Student: How does an antibody grip a largely helical surface where greasy side chains lie among charged ones that are costly to strip of water? The target is a GGDEF domain-containing protein from Caldifermentibacillus hisashii.

Target sequence: MMLDIDYFKSINDQYGHQSGNEILIQMSDLLREIVGNRGTLTRYGGEEFIIILPDVKKEEAIQMGESIRQTIENFSFYMHDNLADERKTISTKITVSIGVASAPADTDNAISLIRYADRALYLGAKRVGRNKVAEKSFLAI

Starting Fv: VH: QVQLVQSGAEVKKPGASVKVSCKASGYNVTGSFIHWVRQAPGQRPEWMGWIYLRKDTKKYSQKFQDRVNLTRDTSASTVFMELINLRFEDTAIYYCIRLPWAEPWGQGTLVTVSS VL: EIVLTQSPLSLPVTLGQPASISCRSSQDFVDLNGITYLNWFQQRPGQSPRRLIYKASTLDSGVPDRFSGSGSGTDFTLRISRVEAEDIGVYYCMQNTAMIATFGQGTRLEIK

Co-folded model of the target and the binder:
């Protein structure tokens, strides 16, 4: 799975990059809690995470992705307003977009697997409203 | 590798409150979510809630949300469970637990509510 | 909320014989997600619960291979191929969907 934080740039622009980093730390802790023994969590880029689920069918991965999305949507994130005159703690809600690809169903190559999940994320979730889980077959339409 | 050490047993009267501590030690546990579970004699474990150690994010069971308060001291790697307005049925062993639920639970804190 | 119902609640067995404990879910986490979140715990007398199995069928580290888990949908089973004296205790199924934990009523395993 490829996961990207929705509207992360807006958090940085409104509250500063230090606030964005607080969100990333909390997201990382939360994803580690949710994934547990079921797989491996890796940060792929600034606001992107990769979740590898060994021995999990594509349908199971999509359902786990939806569980992750809902758990994050309901989680209260805390940050400081680092651009305000008085440093305040702010509670905020964050959503994520998730793209799912599976081996061998979509590809048998690790690099292509990441690329397919990223395209599913971009075209199937981020461009169609965000806060969604998308898969490669979504792109055939 | 991570160890959870709880405060000692307590005896309370009905209507009182109790505050149980749970200190995490071992490697860095600041990113942890600490769950609280109680087990009355002869009954199943009941989940009470969790608290996130790094920030003030928490979730309570509906059954306990009006009487439980979870707090934290991040600098001491310690969380606290406070249960108010104690009743006889609150007599139980209270445990703190960390992911992946396979690690040893806290040793448990017996809270006895008796007149 | 998801309710887990165990049967039997009391299970007397003869040493060396097999034992089987059932856990049923009240709700629809039973698709593929239920398998991912289902655990089995053993609680020996005077001890805290210990996880035996996670993901319905994955044996935890250090757990004897006479324990096995199976199931799908609403129905899950813990099996002990040959019961030993050390297996006395209460067995719980447990699920932790959305960071909320719920336990079954428990099955007390006793030696005849």
């Amino acid at each position: 799975m490829m996961l990207d934080i929705d509207y992360f740039k807006s958090i940085n622009d409104q509250y500063g990059h230090q606030s964005g980093n607080e969100i990333l730390i909390q997201m990382s802790d939360l994803l580690r809690e949710i994934v547990g023994n079921r797989g491996t969590l890796t940060r792929y880029g600034g606001e992107e995470f990769i979740i590898i689920l060994p021995d999990v069918k594509k349908e199971e991965a999509i359902q786990m992705g939806e569980s992750i999305r809902q758990t994050i949507e309901n989680f209260s994130f805390y940050m400081h307003d680092n651009l305000a005159d008085e440093r305040k703690t702010i509670s905020t809600k964050i959503t994520v977009s998730i793209g799912v690809a599976s081996a061998p169903a979509d590809t048998d190559n690790a690099i292509s697997l990441i690329r397919y999940a990223d395209r599913a994320l971009y075209l199937g979730a981020k461009r169609v409203g965000r806060n969604k889980v998308a898969e490669k077959s979504f792109l055939a339409i | 590798q991570v160890q959870l050490v709880q405060s000692g047993a307590e005896v309370k009267k009905p209507g009182a409150s109790v505050k149980v501590s749970c200190k995490a030690s071992g490697y860095n546990v600041t990113g942890s979510f600490i769950h609280w579970v109680r087990q009355a004699p002869g009954q199943r474990p009941e989940w009470m809630g969790w608290i996130y150690l790094r920030k003030d994010t928490k979730k309570y069971s509906q059954k306990f949300q009006d009487r439980v308060n979870l707090t934290r001291d991040t600098s001491a790697s310690t969380v606290f469970m406070e249960l108010i307005n104690l009743r006889f049925e609150d007599t139980a062993i209270y445990y703190c637990i960390r992911l992946p639920w396979a690690e040893p639970w806290g040793q448990g804190t017996l809270v006895t509510v008796s007149s | 909320e998801i309710v887990l119902t165990q049967s039997p609640l009391s299970l007397p067995v003869t040493l060396g014989q097999p034992a089987s404990i059932s856990c049923r879910s009240s709700q629809d986490f039973v698709d593929l997600n239920g398998i991912t979140y289902l655990n089995w715990f053993q609680q020996r007398p005077g001890q805290s619960p210990r996880r035996l199995i996670y993901k319905a069928s994955t044996l935890d580290s250090g757990v004897p291979d006479r324990f096995s888990g199976s199931g799908s949908g609403t129905d899950f089973t813990l099996r002990i191929s040959r019961v030993e004296a050390e297996d006395i205790g209460v067995y719980y199924c447990m699920q932790n969907t959305a960071m909320i934990a719920t336990f079954g009523q428990g099955t007390r395993l006793e030696i005849k």

Tutor: It needs to cover the nonpolar patches while leaving polar groups a partner or access to water. All the complexes here are models, so the outcomes are predictions, not measurements. HC and LC mark the antibody's heavy and light chain residues, unmarked residues are the target's, and numbering is sequential along each chain.

Student: What does HC Trp101Thr do to the starting template?

Tutor: It is expected to make little difference. Neither side chain holds a steady target contact from this spot in CDR-H3, and the template keeps tryptophan.

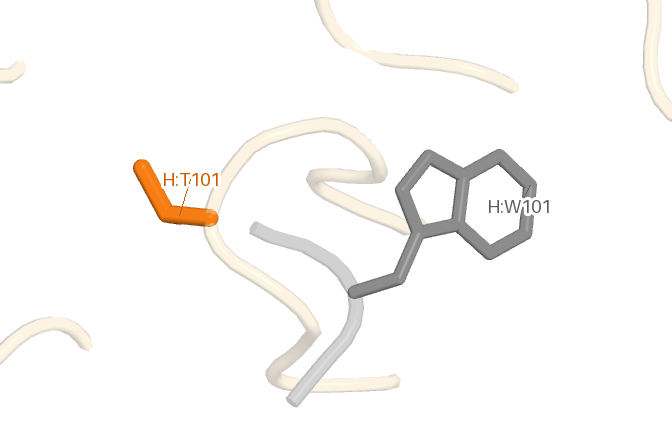
HC Trp101Thr, with the old binder laid onto the new pose and no target residue near enough to draw; close-ups show old side chains gray, new ones orange and target residues blue. Here and below, any dashes link polar atoms that lie close in one sampled model; the text goes by what most predictions agree on, which may be fewer bonds.

Student: And LC Met99Thr?

Tutor: That is expected to hurt badly. The CDR-L3 methionine nestles against Leu30, Glu33 and Ile34, while the mutant has no reliable pose. Short, branched threonine probably cannot reach this patch.

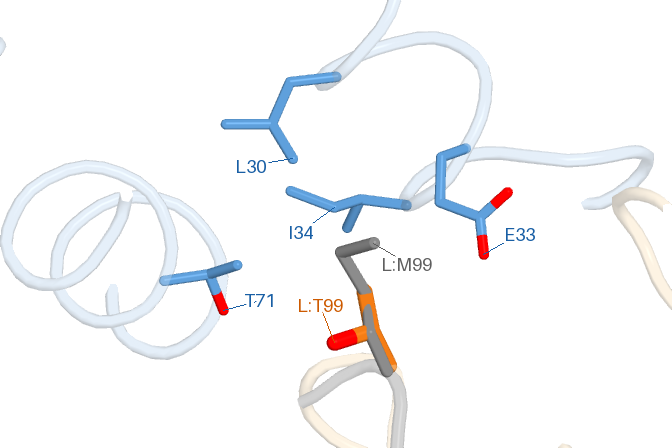
LC Met99Thr beside target Leu30, Glu33, Ile34 and Thr71.

Student: What about LC Tyr37Asp, in CDR-L1?

Tutor: The prediction is about even. Tyrosine rests against Arg38; aspartate keeps that contact and adds a salt bridge, while LC Ile35 picks up Arg38, Leu53 and Val56. Losing the ring or desolvating the charge may offset those gains. Tyrosine stays.

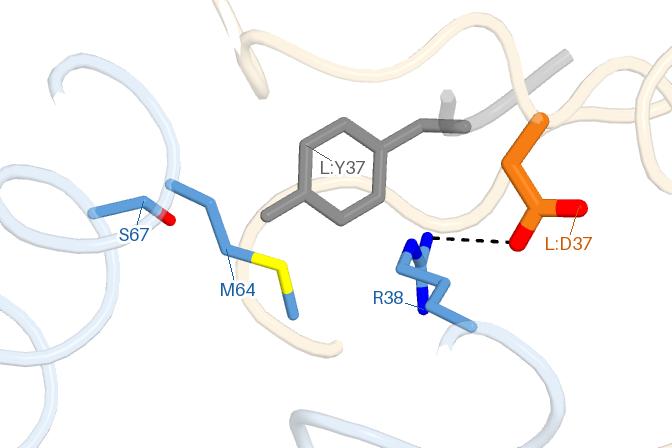
LC Tyr37Asp with target Arg38, Met64 and Ser67.

Student: How does HC Tyr52Ser fare?

Tutor: It is expected to hurt severely. This CDR-H2 tyrosine lies against Gln26, Asp29 and Phe75 and hydrogen-bonds to Asp29. With serine, the antibody cannot be placed with confidence, suggesting that a hydroxyl without the ring is too little.

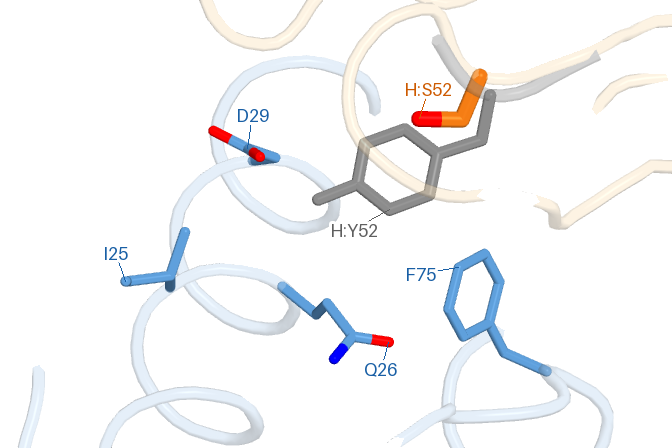
HC Tyr52Ser laid onto the template's pose, with target Ile25, Gln26, Asp29 and Phe75.

Student: And LC Thr36Leu?

Tutor: This change is expected to help. Threonine has no lasting contact, whereas leucine reaches from CDR-L1 to Val56, Glu60 and Met64. It plausibly buries nonpolar surface that the smaller, more polar residue leaves open. The mutant becomes the template.

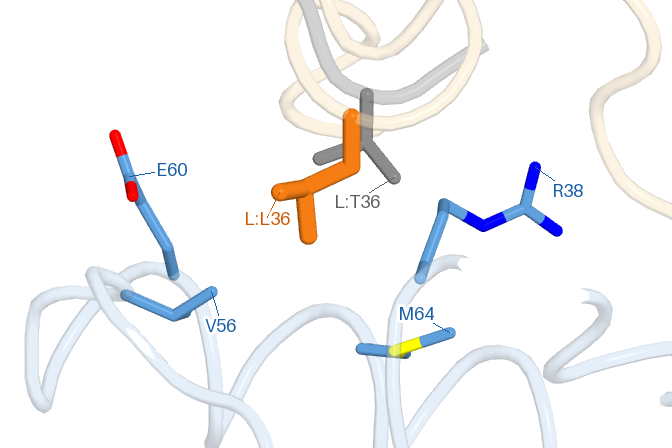
LC Thr36Leu with target Arg38, Val56, Glu60 and Met64.

Student: What about LC Val30Asn/Asn33Ile, in the same loop?

Tutor: Together they are expected to help, and both join the template. LC Asn30 touches and hydrogen-bonds to Gln63, where valine has no steady partner; amides suit each other because both donate and accept. LC Ile33 keeps its predecessor's contact with Gln63. Elsewhere, LC Leu32 gains Glu59 and Gln63, and HC Leu99 replaces HC Pro100 against Glu33, though LC Leu36 loses Glu60 and HC Trp101 loses Gly36. Neither change can be credited alone.

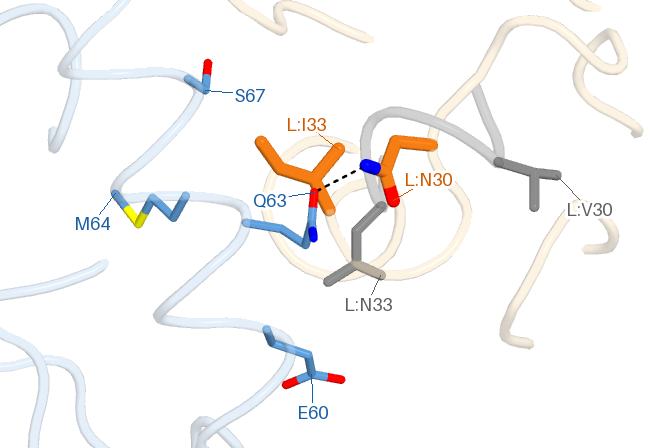
LC Val30Asn/Asn33Ile with target Glu60, Gln63, Met64 and Ser67.

Student: What comes of LC Tyr37Phe/Asn96Asp?

Tutor: No real shift is expected. Phenylalanine gives up tyrosine's hydrogen bond to the Ile34 backbone, keeps Arg38 and Met64, and adds Ser67. In CDR-L3, aspartate turns a hydrogen bond with Arg38 into a salt bridge, but LC Asn30 loses Gln63. Gains and losses may cancel, and the template stands.

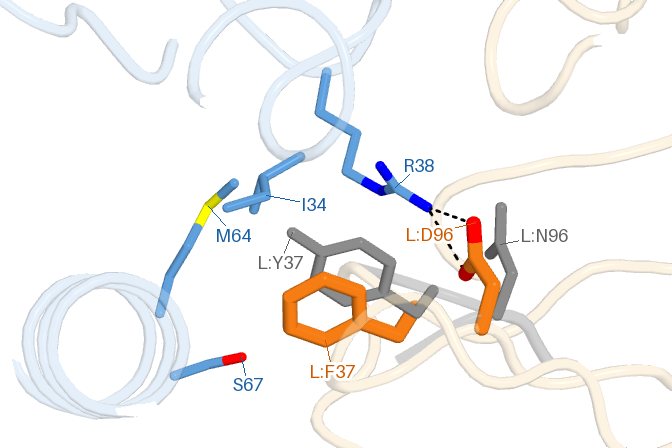
LC Tyr37Phe/Asn96Asp with target Ile34, Arg38, Met64 and Ser67.

Student: And HC Lys55Thr, in CDR-H2?

Tutor: It looks neutral and is not kept. Threonine still meets Gln26 and Tyr78 but lacks lysine's salt bridge to Glu22. Neighboring hydrogen bonds to Ser76 and Tyr78 also go, while CDR-H3 gains contacts with Arg32, Glu33 and Gly36 that perhaps compensate.

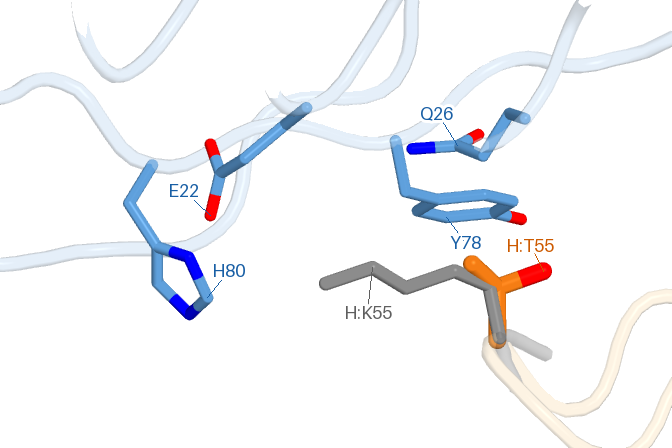
HC Lys55Thr with target Glu22, Gln26, Tyr78 and His80.

Student: How about LC Tyr37Phe/Ala98Asn?

Tutor: The pair is expected to hurt. Alanine only grazes Ser67 and Thr71 from CDR-L3, and asparagine hydrogen-bonds to both and to Gln70. Yet phenylalanine again forfeits the bond to Ile34, and LC Asn30 and LC Leu32 lose Gln63. The new bonds apparently do not repay the losses, though the blame cannot be divided between the changes.

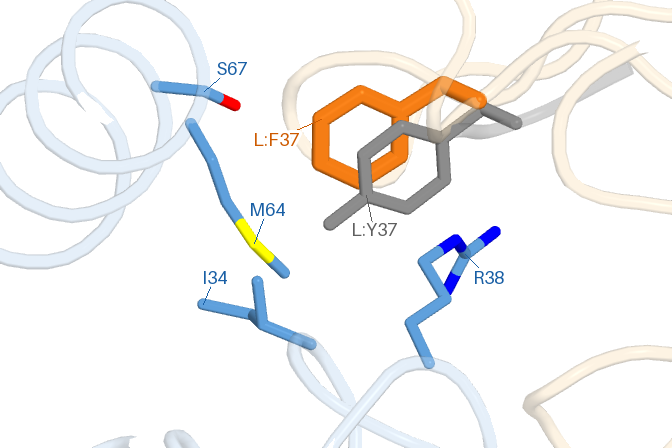
LC Tyr37Phe with target Ile34, Arg38, Met64 and Ser67.

Student: What does HC Pro100Ala do?

Tutor: Essentially nothing, by the prediction. The CDR-H3 proline brushes Asn37; alanine meets Glu33 just as HC Leu99 lets go of it. That looks like an even trade, and proline remains.

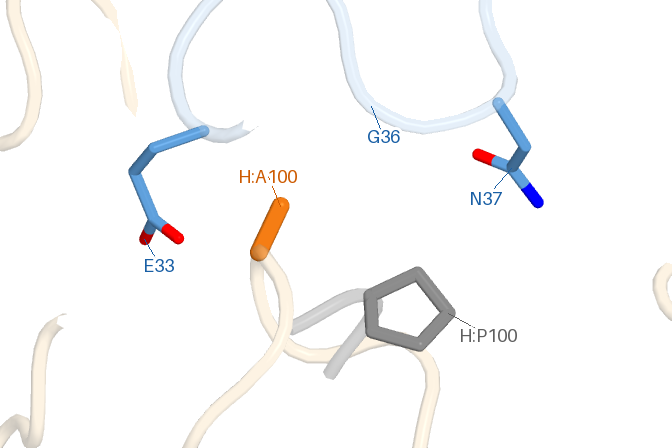
HC Pro100Ala with target Glu33, Gly36 and Asn37.

Student: And HC Lys55Leu/LC Thr97Gln?

Tutor: This mutant is expected to hurt. Leucine keeps Gln26 but loses Tyr78 and the Glu22 salt bridge, and the neighboring hydrogen bonds to Ser76 and Tyr78 disappear. In CDR-L3, glutamine skims the target much as threonine does. Since HC Lys55Thr tolerates losing the bridge, that loss alone seems an unlikely explanation, and either change could be responsible.

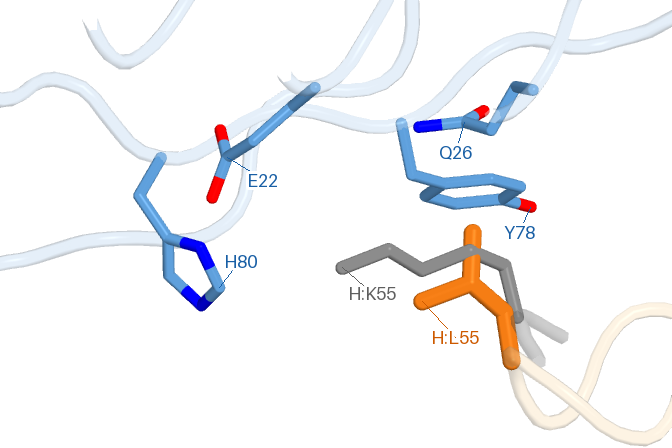
HC Lys55Leu with target Glu22, Gln26, Tyr78 and His80.

Student: What about HC Tyr52Asn?

Tutor: Like serine, asparagine is expected to hurt greatly. Tyrosine's fit against Gln26, Asp29 and Phe75 gives way to an uncertain pose. Both replacements can hydrogen-bond, so the ring's reach and broad surface are probably what is missing.

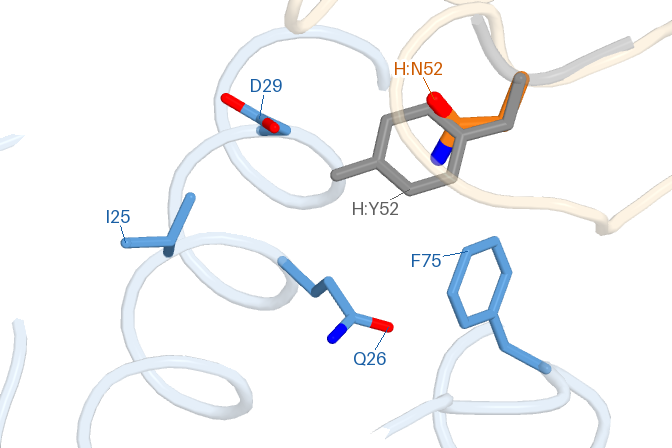
HC Tyr52Asn laid onto the template's pose, with target Ile25, Gln26, Asp29 and Phe75.

Student: And HC Phe33Asp, in CDR-H1?

Tutor: That is expected to hurt a great deal. Phenylalanine spans Asp29, Leu30, Glu33 and Phe75, and no dependable complex emerges with aspartate. It likely both removes nonpolar packing and repels the two target carboxylates.

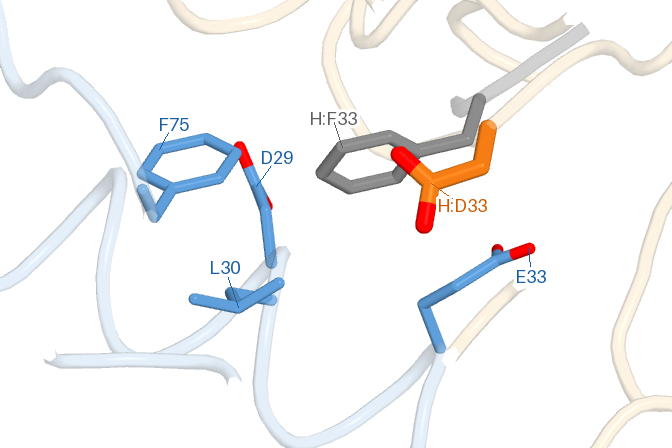
HC Phe33Asp laid onto the template's pose, with target Asp29, Leu30, Glu33 and Phe75.

Student: How does LC Leu32Tyr fare?

Tutor: It is expected neither to help nor to hurt. Leucine touches Glu59, Glu60 and Gln63 from CDR-L1, while tyrosine holds nothing steadily, so the contacts do not explain the tie. Leucine stays.

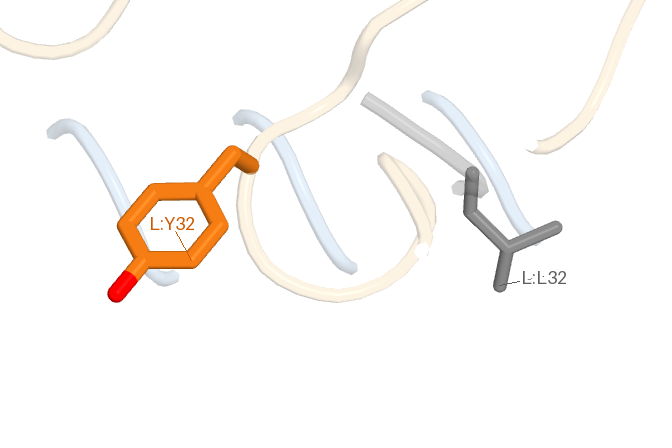
LC Leu32Tyr, with the old binder laid onto the new pose and no target residue near enough to draw.

Student: And LC Tyr37Gln?

Tutor: The change is expected to hurt. Glutamine hydrogen-bonds to Arg38 but gives up tyrosine's packing against Arg38 and Met64 and its bond to Ile34. The loop also loses contacts with Glu59 and Gln63. Aspartate's salt bridge may make up for the missing ring in a way glutamine cannot, although that mutant comes from a different template.

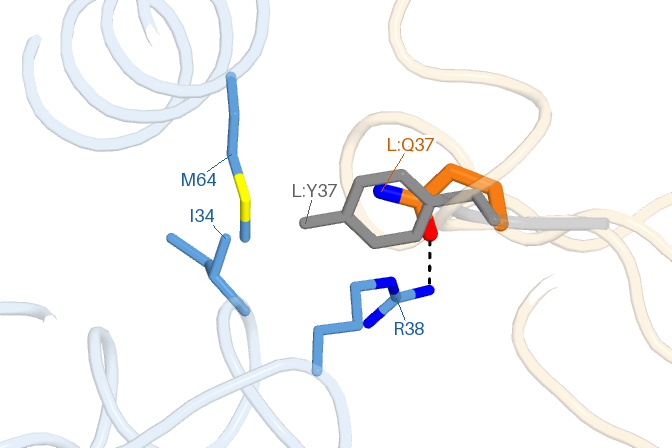
LC Tyr37Gln with target Ile34, Arg38 and Met64.

Student: Which design comes out best overall?

Tutor: The one carrying LC Val30Asn/Asn33Ile/Thr36Leu. Together these changes are expected to help greatly relative to the start, and the interface is modeled with confidence.

Final Fv: VH: QVQLVQSGAEVKKPGASVKVSCKASGYNVTGSFIHWVRQAPGQRPEWMGWIYLRKDTKKYSQKFQDRVNLTRDTSASTVFMELINLRFEDTAIYYCIRLPWAEPWGQGTLVTVSS VL: EIVLTQSPLSLPVTLGQPASISCRSSQDFNDLIGILYLNWFQQRPGQSPRRLIYKASTLDSGVPDRFSGSGSGTDFTLRISRVEAEDIGVYYCMQNTAMIATFGQGTRLEIK

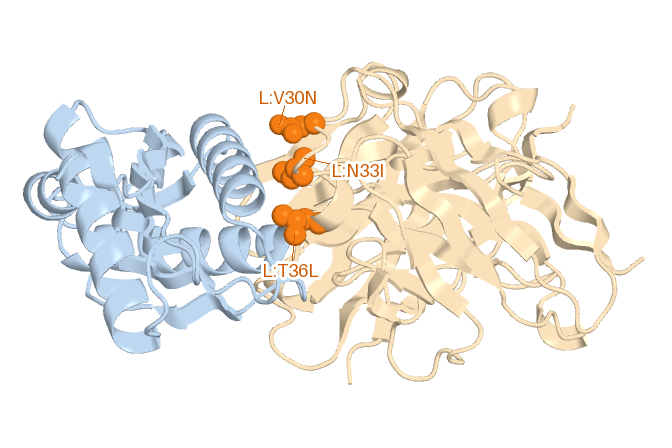
The whole final complex, with the target pale blue, the antibody pale orange and side chains that differ from the start as orange spheres.

Student: So what does this target want from a binder?

Tutor: The predictions favor large side chains over the patch around Leu30, Ile34 and Phe75: aromatic rings at HC Phe33 and HC Tyr52, and a long nonpolar chain at LC Met99. Around them, the modeled interface pairs HC His35 with Glu33, HC Arg54 with Asp29 and LC Asn96 with Arg38. In CDR-L1, the predictions favor LC Leu36 against Val56 and Met64, LC Asn30 and LC Ile33 together beside Gln63, and tyrosine over glutamine at LC position 37.

They argue against small polar replacements at the three anchors, including an acid facing Asp29 and Glu33. HC positions 100 and 101 and LC position 32 each tolerate the one substitution examined. Extra salt bridges or hydrogen bonds bring no assured predicted gain, so weigh each against what the rest of the interface gives up.